Researcher: A glutamate sits on a helical stretch of this site, with all three CDRs of a nanobody gathered around it. The target is a DUF1330 domain-containing protein from Dietzia.

The target sequence is MTVRLCVLLWPYPGREGALLRYENRVLPLIAEHGGTVCSRDQVLRESDADPSEVQRIDFPDARALDAFMSDPRRIRLEHEREASIARTDVLRLA

The starting nanobody is QLQLVESGGGLVQAGGSMRLSCAASGTLTIYSMGWHRQAPGKQRELVARIMDGDIYYDDSVKGRFTISRDNTKNTVYLQMNSLKVEDTAVYYCAALVPLDSDGLSLQNYWGQGTQVTVSS

Modelled complex:
């Protein structure tokens, strides 16, 4: 069954550029697992309560998602993630 | 809920050492713990983190700082040696917590911070 995700990302204050750089490096790996980055949108934030970026991502199945999450290339980037992203919410879409 | 309590900060001479501790309490699963710092007029930056056996250090502290974790007490430590004036900052403990069973949704929880002041 197709996995359809809505990803909401909050950077640390002043780390909005670092979030963008990290996402630029990690998102290309999604295609290598059969996934699709359907959209990637910057948010016109009114406060730190708002995310800075919203992404729509599809995977062909849960195994493809799990393979992406376990990709050593993604794992090697985790310290960049931890330095830039304070919160991630992921919604599963019908 | 998760509560993080830092201790160990204060005033120290350049070249000196200091050890920070952060105890986590609550019912939440913690993927990683670490330390961030914020110097006056600068952005908060990741200093060190530990996740299972994986340890990361910022280049500015490699060889001088050591992070360790006591899983039986759910406590993380930062041993800071060879301290420099530029290490002066508020140090914040952080814990990365999964918000769902898949571990896809994540949030950091923060301590209140502890001041480290390095005098020349």
């Amino acid at each position: 069954m197709t996995v359809r995700l809505c990803v909401l990302l909050w950077p640390y204050p002043g780390r909005e550029g670092a979030l963008l750089r990290y996402e630029n490096r990690v998102l290309p790996l999604i295609a290598e697992h059969g996934g699709t980055v359907c959209s990637r949108d910057q948010v016109l934030r009114e406060s730190d309560a708002d995310p800075s970026e919203v992404q729509r991502i599809d995977f062909p199945d849960a195994r493809a998602l799990d393979a992406f999450m376990s990709d050593p290339r993604r794992i090697r980037l985790e310290h960049e993630r931890e330095a830039s992203i304070a919160r991630t919410d992921v919604l599963r879409l019908a | 809920q998760l509560q993080l309590v830092e201790s160990g900060g204060g005033l120290v001479q350049a070249g000196g050492s200091m050890r920070l501790s952060c105890a986590a309490s609550g019912t939440l699963t913690i993927y990683s713990m670490g330390w961030h710092r914020q110097a006056p007029g600068k952005q908060r930056e990741l200093v060190a983190r530990i996740m299972d056996g994986d340890i990361y250090y910022d280049d500015s502290v490699k060889g001088r700082f050591t992070i360790s974790r006591d899983n039986t007490k759910n406590t993380v430590y930062l041993q800071m040696n060879s301290l420099k004036v530029e290490d002066t900052a508020v140090y914040y403990c952080a814990a990365l917590v999964p918000l769902d069973s898949d571990g896809l949704s994540l949030q950091n929880y923060w301590g209140q911070g502890t001041q480290v002041t390095v005098s020349s």

Modeller: That is target Glu82, numbering each chain sequentially rather than by an antibody scheme. The binder's CDR3 also runs along a target strand, from Ala86 to Arg92. Every structure and binding effect here is computed, not measured.

Researcher: With binder Ser32 to Thr and Ser105 to Val, is binding tightened or loosened?

Modeller: Loosened, the prediction says. Ser32 in CDR1 hydrogen-bonds to target Glu82, while Ser105 in CDR3 rests against target Asp89 and bonds to the backbone of Val90. Valine lacks a hydroxyl, which may matter, but the candidate cannot be placed reliably and neither swap can be blamed alone. The start remains the current lead.

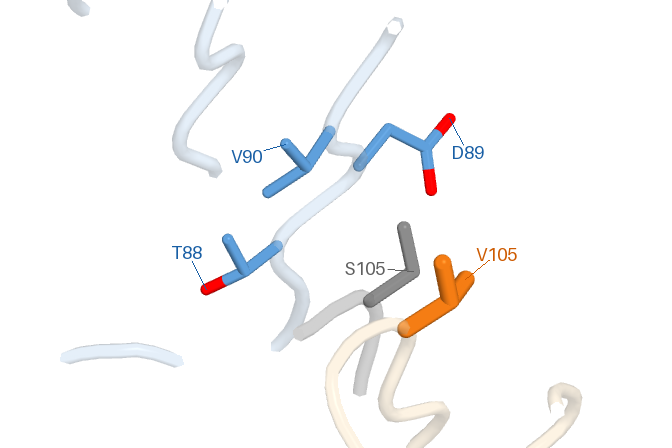
Binder Ser105 to Val, laid onto the earlier pose, with the old side chain gray, the new one orange and target Thr88, Asp89 and Val90 blue. Throughout, dashed lines are the polar contacts of just the one model drawn; some don't hold up in repeat predictions, and the text doesn't count them.

Researcher: Does Leu96 to Asn, in CDR3, bring stronger binding than the current lead's?

Modeller: Yes, far stronger binding is predicted. Leucine lies against target Glu82, whereas asparagine hydrogen-bonds to target Arg81. A polar amide probably suits this charged patch better than a hydrocarbon. Binder Arg44 also gains a backbone hydrogen bond with target Arg15, though binder Arg49 and Ser105 lose some packing. Asn96 is carried forward.

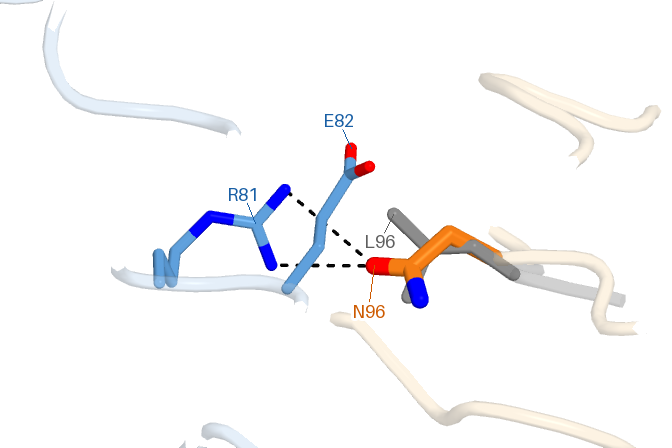
Binder Leu96 to Asn, with target Arg81 and Glu82.

Researcher: Does Asn108 to Met, further along CDR3, hurt binding?

Modeller: No, predicted binding is essentially unchanged. Both side chains touch target Tyr12, and the backbone bond to target Ala86 persists. Methionine gives up a hydrogen bond to Tyr12 and adds packing against Ala86, plausibly an even trade. Binder Asn96 switches its bond from target Arg81 to Glu82. The current lead keeps Asn108.

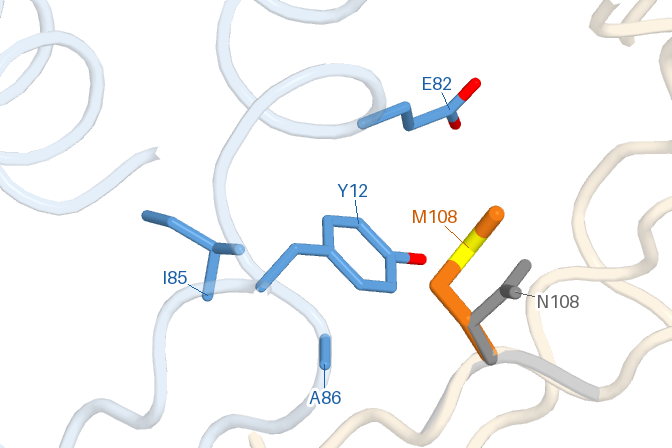
Binder Asn108 to Met, with target Tyr12, Glu82, Ile85 and Ala86.

Researcher: Might the Asp102 to Asn candidate be expected to bind more poorly?

Modeller: Yes, poorer binding is expected. This CDR3 aspartate forms a salt bridge with target Arg92, and the neutral amide finds no lasting partner. Losing the bridge may be the cost in this setting, although one swap cannot establish that a charge is required. Asp102 stays.

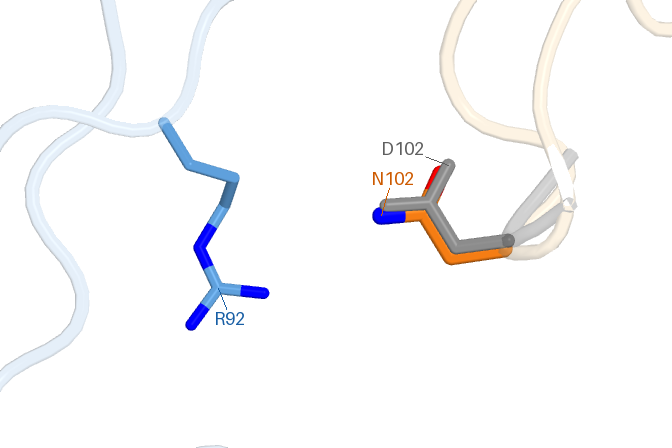
Binder Asp102 to Asn, with target Arg92.

Researcher: With Leu106 to Trp, in CDR3, does binding tighten or loosen?

Modeller: Seemingly neither, as modelled. Leucine's contact is a backbone-to-backbone hydrogen bond with target Thr88. Tryptophan keeps it, adds a further bond to Thr88 and spreads over target Arg81, Ile85, Ala86 and Thr88. However, binder Asn96 loses its bond to Arg81, which may offset the gain. The current lead is unchanged.

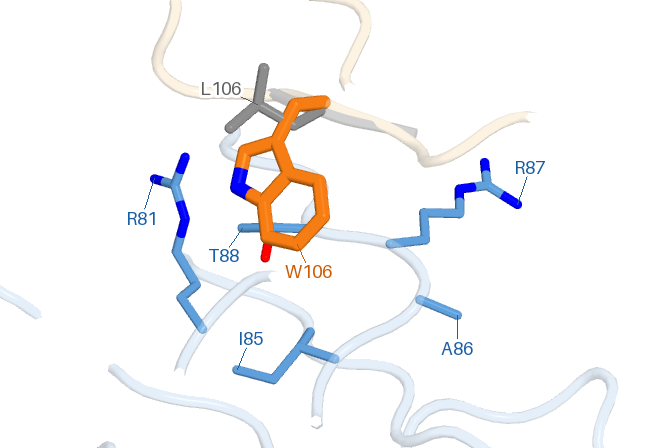
Binder Leu106 to Trp, with target Arg81 and Ile85 through Thr88.

Researcher: Does Leu106 to Phe give stronger binding than the current lead's?

Modeller: No, predicted binding weakens sharply. The backbone bond to target Thr88 survives, but the ring leans only on target Arg81 and cannot donate a hydrogen bond as tryptophan does. Binder Arg49 gains contact with target Glu82, while binder Arg44 loses its backbone bond with target Arg15, a loss that may contribute. Leucine stays.

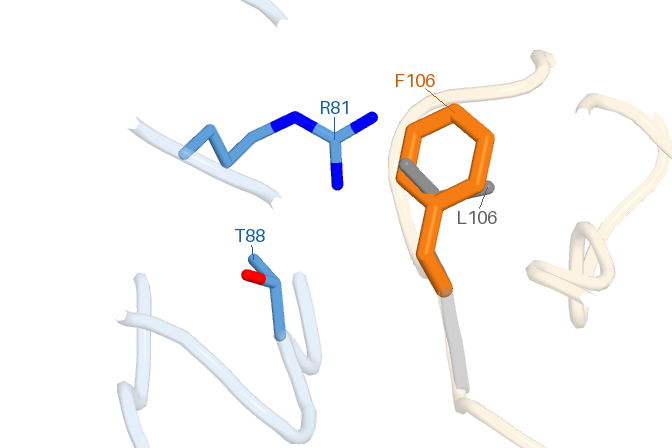
Binder Leu106 to Phe, with target Arg81 and Thr88.

Researcher: Do Met51 to Tyr and Gln107 to Arg together hurt binding?

Modeller: Yes, they hurt predicted binding badly. In CDR2, Met51 only grazes target Ile75 and Glu78, while tyrosine lies against Glu78 and Glu82. In CDR3, Gln107 rests on target Arg87. Arginine does too, and bridges to target Asp89, but it brings a positive charge close to that of Arg87.

The binder shifts, making new contacts with target Tyr12 and Ala83 but losing those from binder Arg44, Leu46 and Arg49 to target Arg15, His79 and Glu78, respectively. Repulsion or added bulk could be responsible, and neither swap is kept.

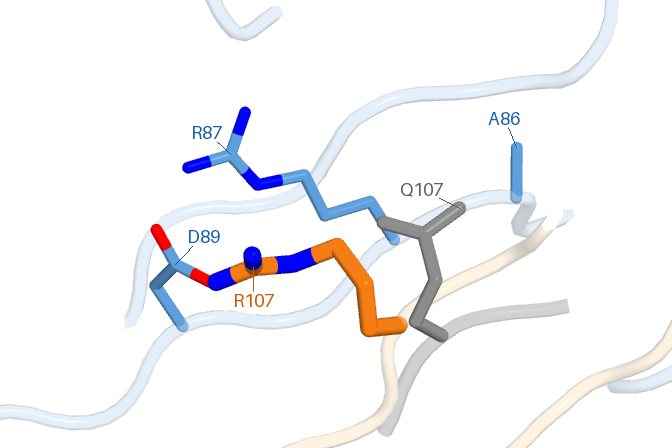
Binder Gln107 to Arg, with target Ala86, Arg87 and Asp89.

Researcher: Might Asp54 to Val, in CDR2, make a poorer binder?

Modeller: No, it is predicted to bind better. Both residues merely brush target Ile75, so the contacts do not explain the gain. Possibly an uncharged side chain is easier to accommodate beside that hydrophobic residue. Val54 joins Asn96 in the current lead.

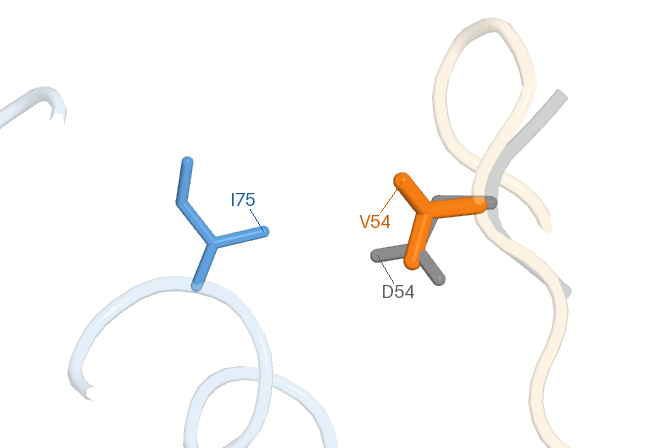
Binder Asp54 to Val, with target Ile75.

Researcher: With Leu106 to Tyr, is binding tightened or loosened?

Modeller: Greatly loosened, by the prediction. Leu106 pairs its backbone with target Thr88, but the tyrosine candidate has no trustworthy pose, so its contacts cannot supply a reason. It is set aside.

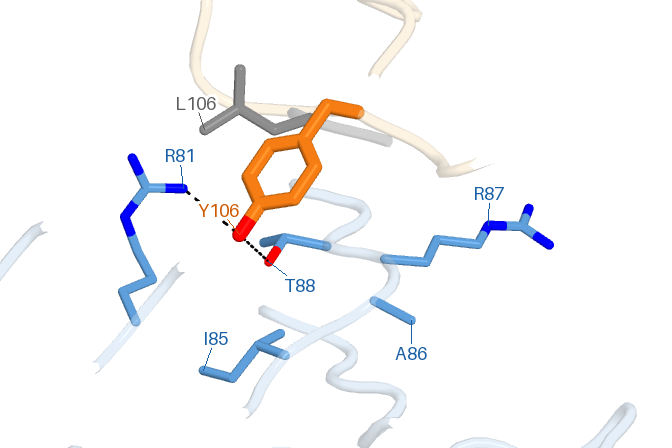
Binder Leu106 to Tyr, with target Arg81 and Ile85 through Thr88.

Researcher: Does Leu106 to Trp strengthen binding now that Val54 is present?

Modeller: No, computed binding is much weaker. Tryptophan again keeps the backbone pairing, adds a bond to target Thr88 and covers the patch around Arg81 and Ile85. Binder Arg49 gains packing, but binder Arg44 and Asn96 lose their bonds to target Arg15 and Arg81, and binder Asn108 stops packing against target Tyr12. Fitting the large ring may disturb contacts elsewhere. The current lead retains leucine.

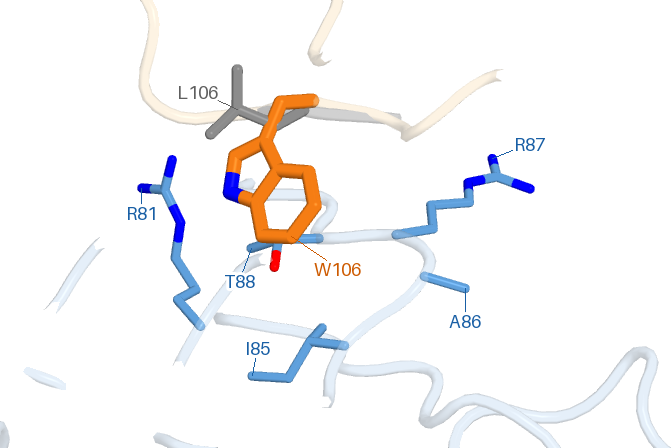
Binder Leu106 to Trp, beside target Arg81, Ile85, Ala86 and Thr88.

Researcher: Does pairing Arg49 to Lys with Ser105 to Ile hurt binding?

Modeller: Yes, severely, as modelled. Arg49 in CDR2 forms salt bridges with target Glu78 and Glu82 and lies against His79. Lysine keeps the charge without the broad guanidinium group, and isoleucine lacks the hydroxyl that Ser105 offers near target Val90. Either could matter, but no dependable pose emerges and the effects cannot be separated. Both are dropped.

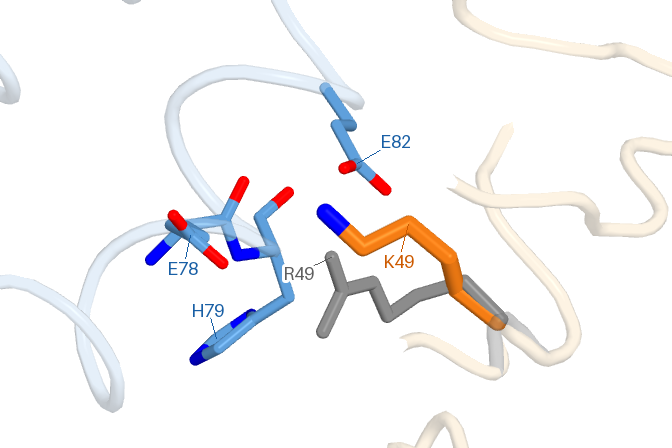
Binder Arg49 to Lys, laid onto the earlier pose, with target Glu78, His79 and Glu82.

Researcher: Might the Ser105 to Arg candidate bind more poorly?

Modeller: Yes, far poorer binding is expected. Arginine touches target Val90 but loses serine's bond to that backbone and its contact with target Asp89. The binder moves: its Tyr31 slides from target Glu78 to Glu82, and its framework trades contacts with target Arg15 and His79 for ones with Tyr12 and Pro13. This suggests that a small hydrogen-bonding residue fits best against the strand. Ser105 stays.

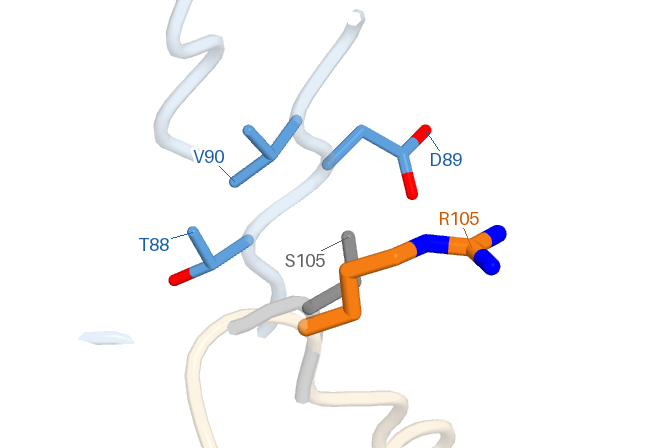
Binder Ser105 to Arg, with target Thr88, Asp89 and Val90.

Researcher: With Ser105 to Met and Asn108 to Arg, is binding tighter or looser?

Modeller: Much looser, the prediction says. The original residues hydrogen-bond to target Val90 and Tyr12, respectively, and where their replacements sit is uncertain. The result fits a preference for serine at binder position 105, though Arg108 may share the blame. Neither is adopted.

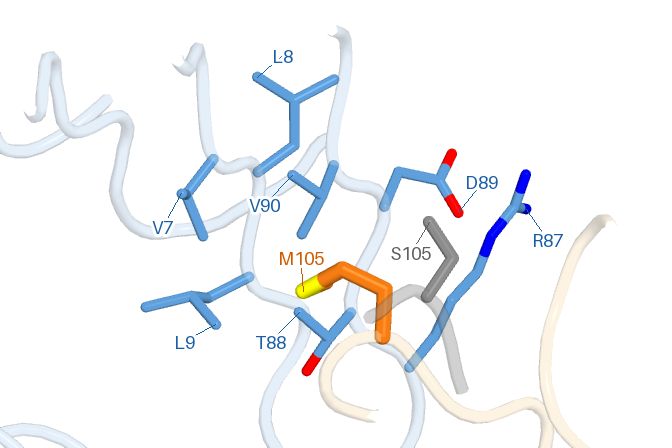
Binder Ser105 to Met, laid onto the earlier pose, with target Val7 through Leu9 and Arg87 through Val90.

Researcher: Do Leu106 to Trp and Asn108 to Met together bring stronger binding than the current lead's?

Modeller: Yes, stronger binding is predicted. Both positions keep their backbone bonds to the target strand. Trp106 adds packing against target Arg81, Ile85 and Thr88, plus a bond to Thr88. Met108 gives up the hydrogen bond to target Tyr12 but nestles against Tyr12, Glu82 and Ala86. Binder His36 replaces Leu46 against target Ala83, binder Asn96 loses its bond to target Arg81, and binder Arg44 nears the like-charged target Arg15.

Tryptophan alone is predicted to be very harmful on this same lead, and methionine alone neutral on an earlier one, so the swaps appear to cooperate. Both are carried forward.

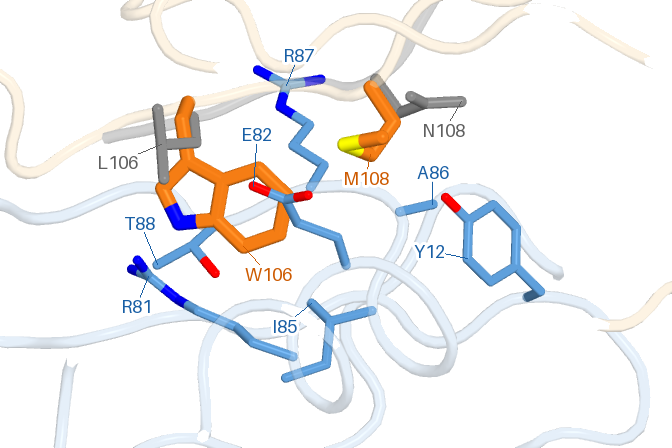
Binder Leu106 to Trp and Asn108 to Met, with target Tyr12, Arg81, Glu82 and Ile85 through Thr88.

Researcher: Does Val54 to Ile hurt binding?

Modeller: No, modelled binding is about the same. Valine has no persistent target contact in the current lead, and isoleucine only skims target Ile75. An extra carbon probably matters little at this fringe. Val54 stays.

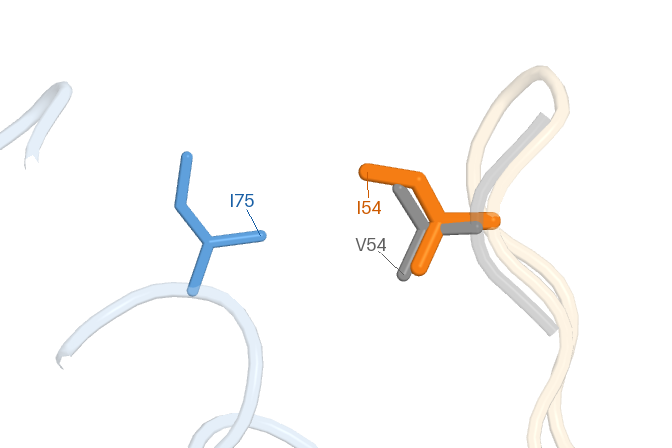
Binder Val54 to Ile, with target Ile75.

Researcher: Might the Asp102 to Ile candidate be expected to bind more poorly?

Modeller: No, similar binding is expected. The salt bridge to target Arg92 disappears, and isoleucine makes no stable contact in its place. The bridge therefore seems dispensable here. The contacts do not explain why asparagine fares worse, and those candidates come from different leads. Asp102 is retained.

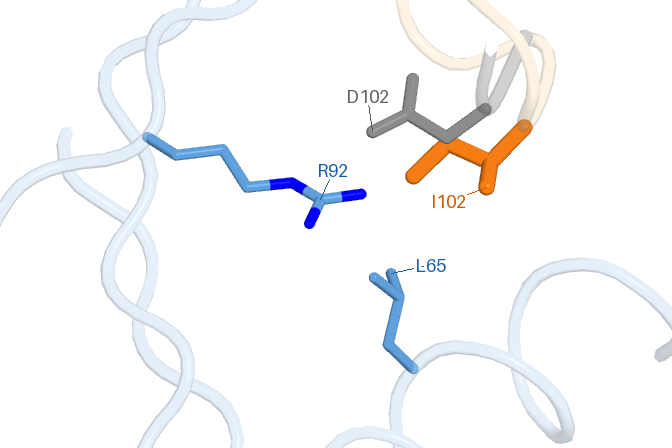
Binder Asp102 to Ile, with target Leu65 and Arg92.

Researcher: Which design comes out best overall?

Modeller: The one carrying Asp54 to Val, Leu96 to Asn, Leu106 to Trp and Asn108 to Met. It is predicted to bind far better than the start, with a confidently modelled interface.

Its sequence is QLQLVESGGGLVQAGGSMRLSCAASGTLTIYSMGWHRQAPGKQRELVARIMDGVIYYDDSVKGRFTISRDNTKNTVYLQMNSLKVEDTAVYYCAANVPLDSDGLSWQMYWGQGTQVTVSS

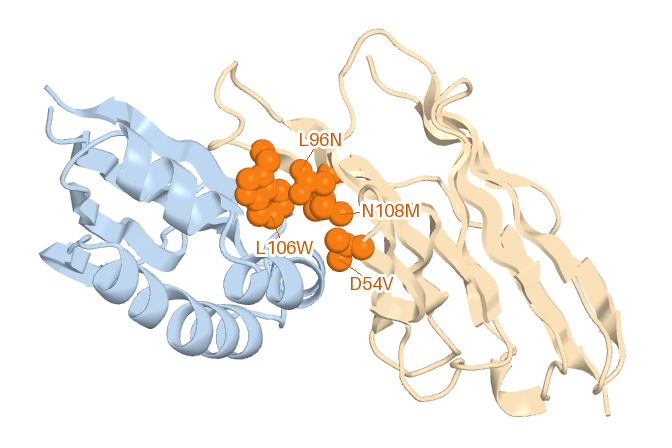
The whole final complex, with the target pale blue, the binder pale orange and the side chains that differ from the start as orange spheres.

Researcher: What does this target want from a binder?

Modeller: Along the target's charged helix, the predictions favor polar partners: binder Asn96 and Ser32 bonding to Glu82, binder Tyr31 bonding to Glu78, and binder Arg49 bridging both glutamates. Binder Leu46 and Tyr56 lie against target His79. At the edge, near target Ile75, binder position 54 does better with valine than aspartate, and isoleucine serves about as well.

Along the target strand, they favor backbone pairing from binder positions 106 and 108, with Trp and Met there as a pair, and a small serine at 105 bonding to target Val90. Hydrophobic contacts flank this stretch, with binder Leu104 on target Leu65, Met69 and Val90, and binder Trp110 on target Tyr12. Binder position 102 accepts aspartate or isoleucine.

In the binder, the predictions argue against larger residues at 105, Asn at 102, Phe or Tyr at 106, and Trp106 without Met108. Thr32, Lys49, Tyr51, Arg107 and Arg108 are suspect only as members of losing pairs. Above all, they favor judging the whole interface, since a side chain can gain contacts while predicted binding falls.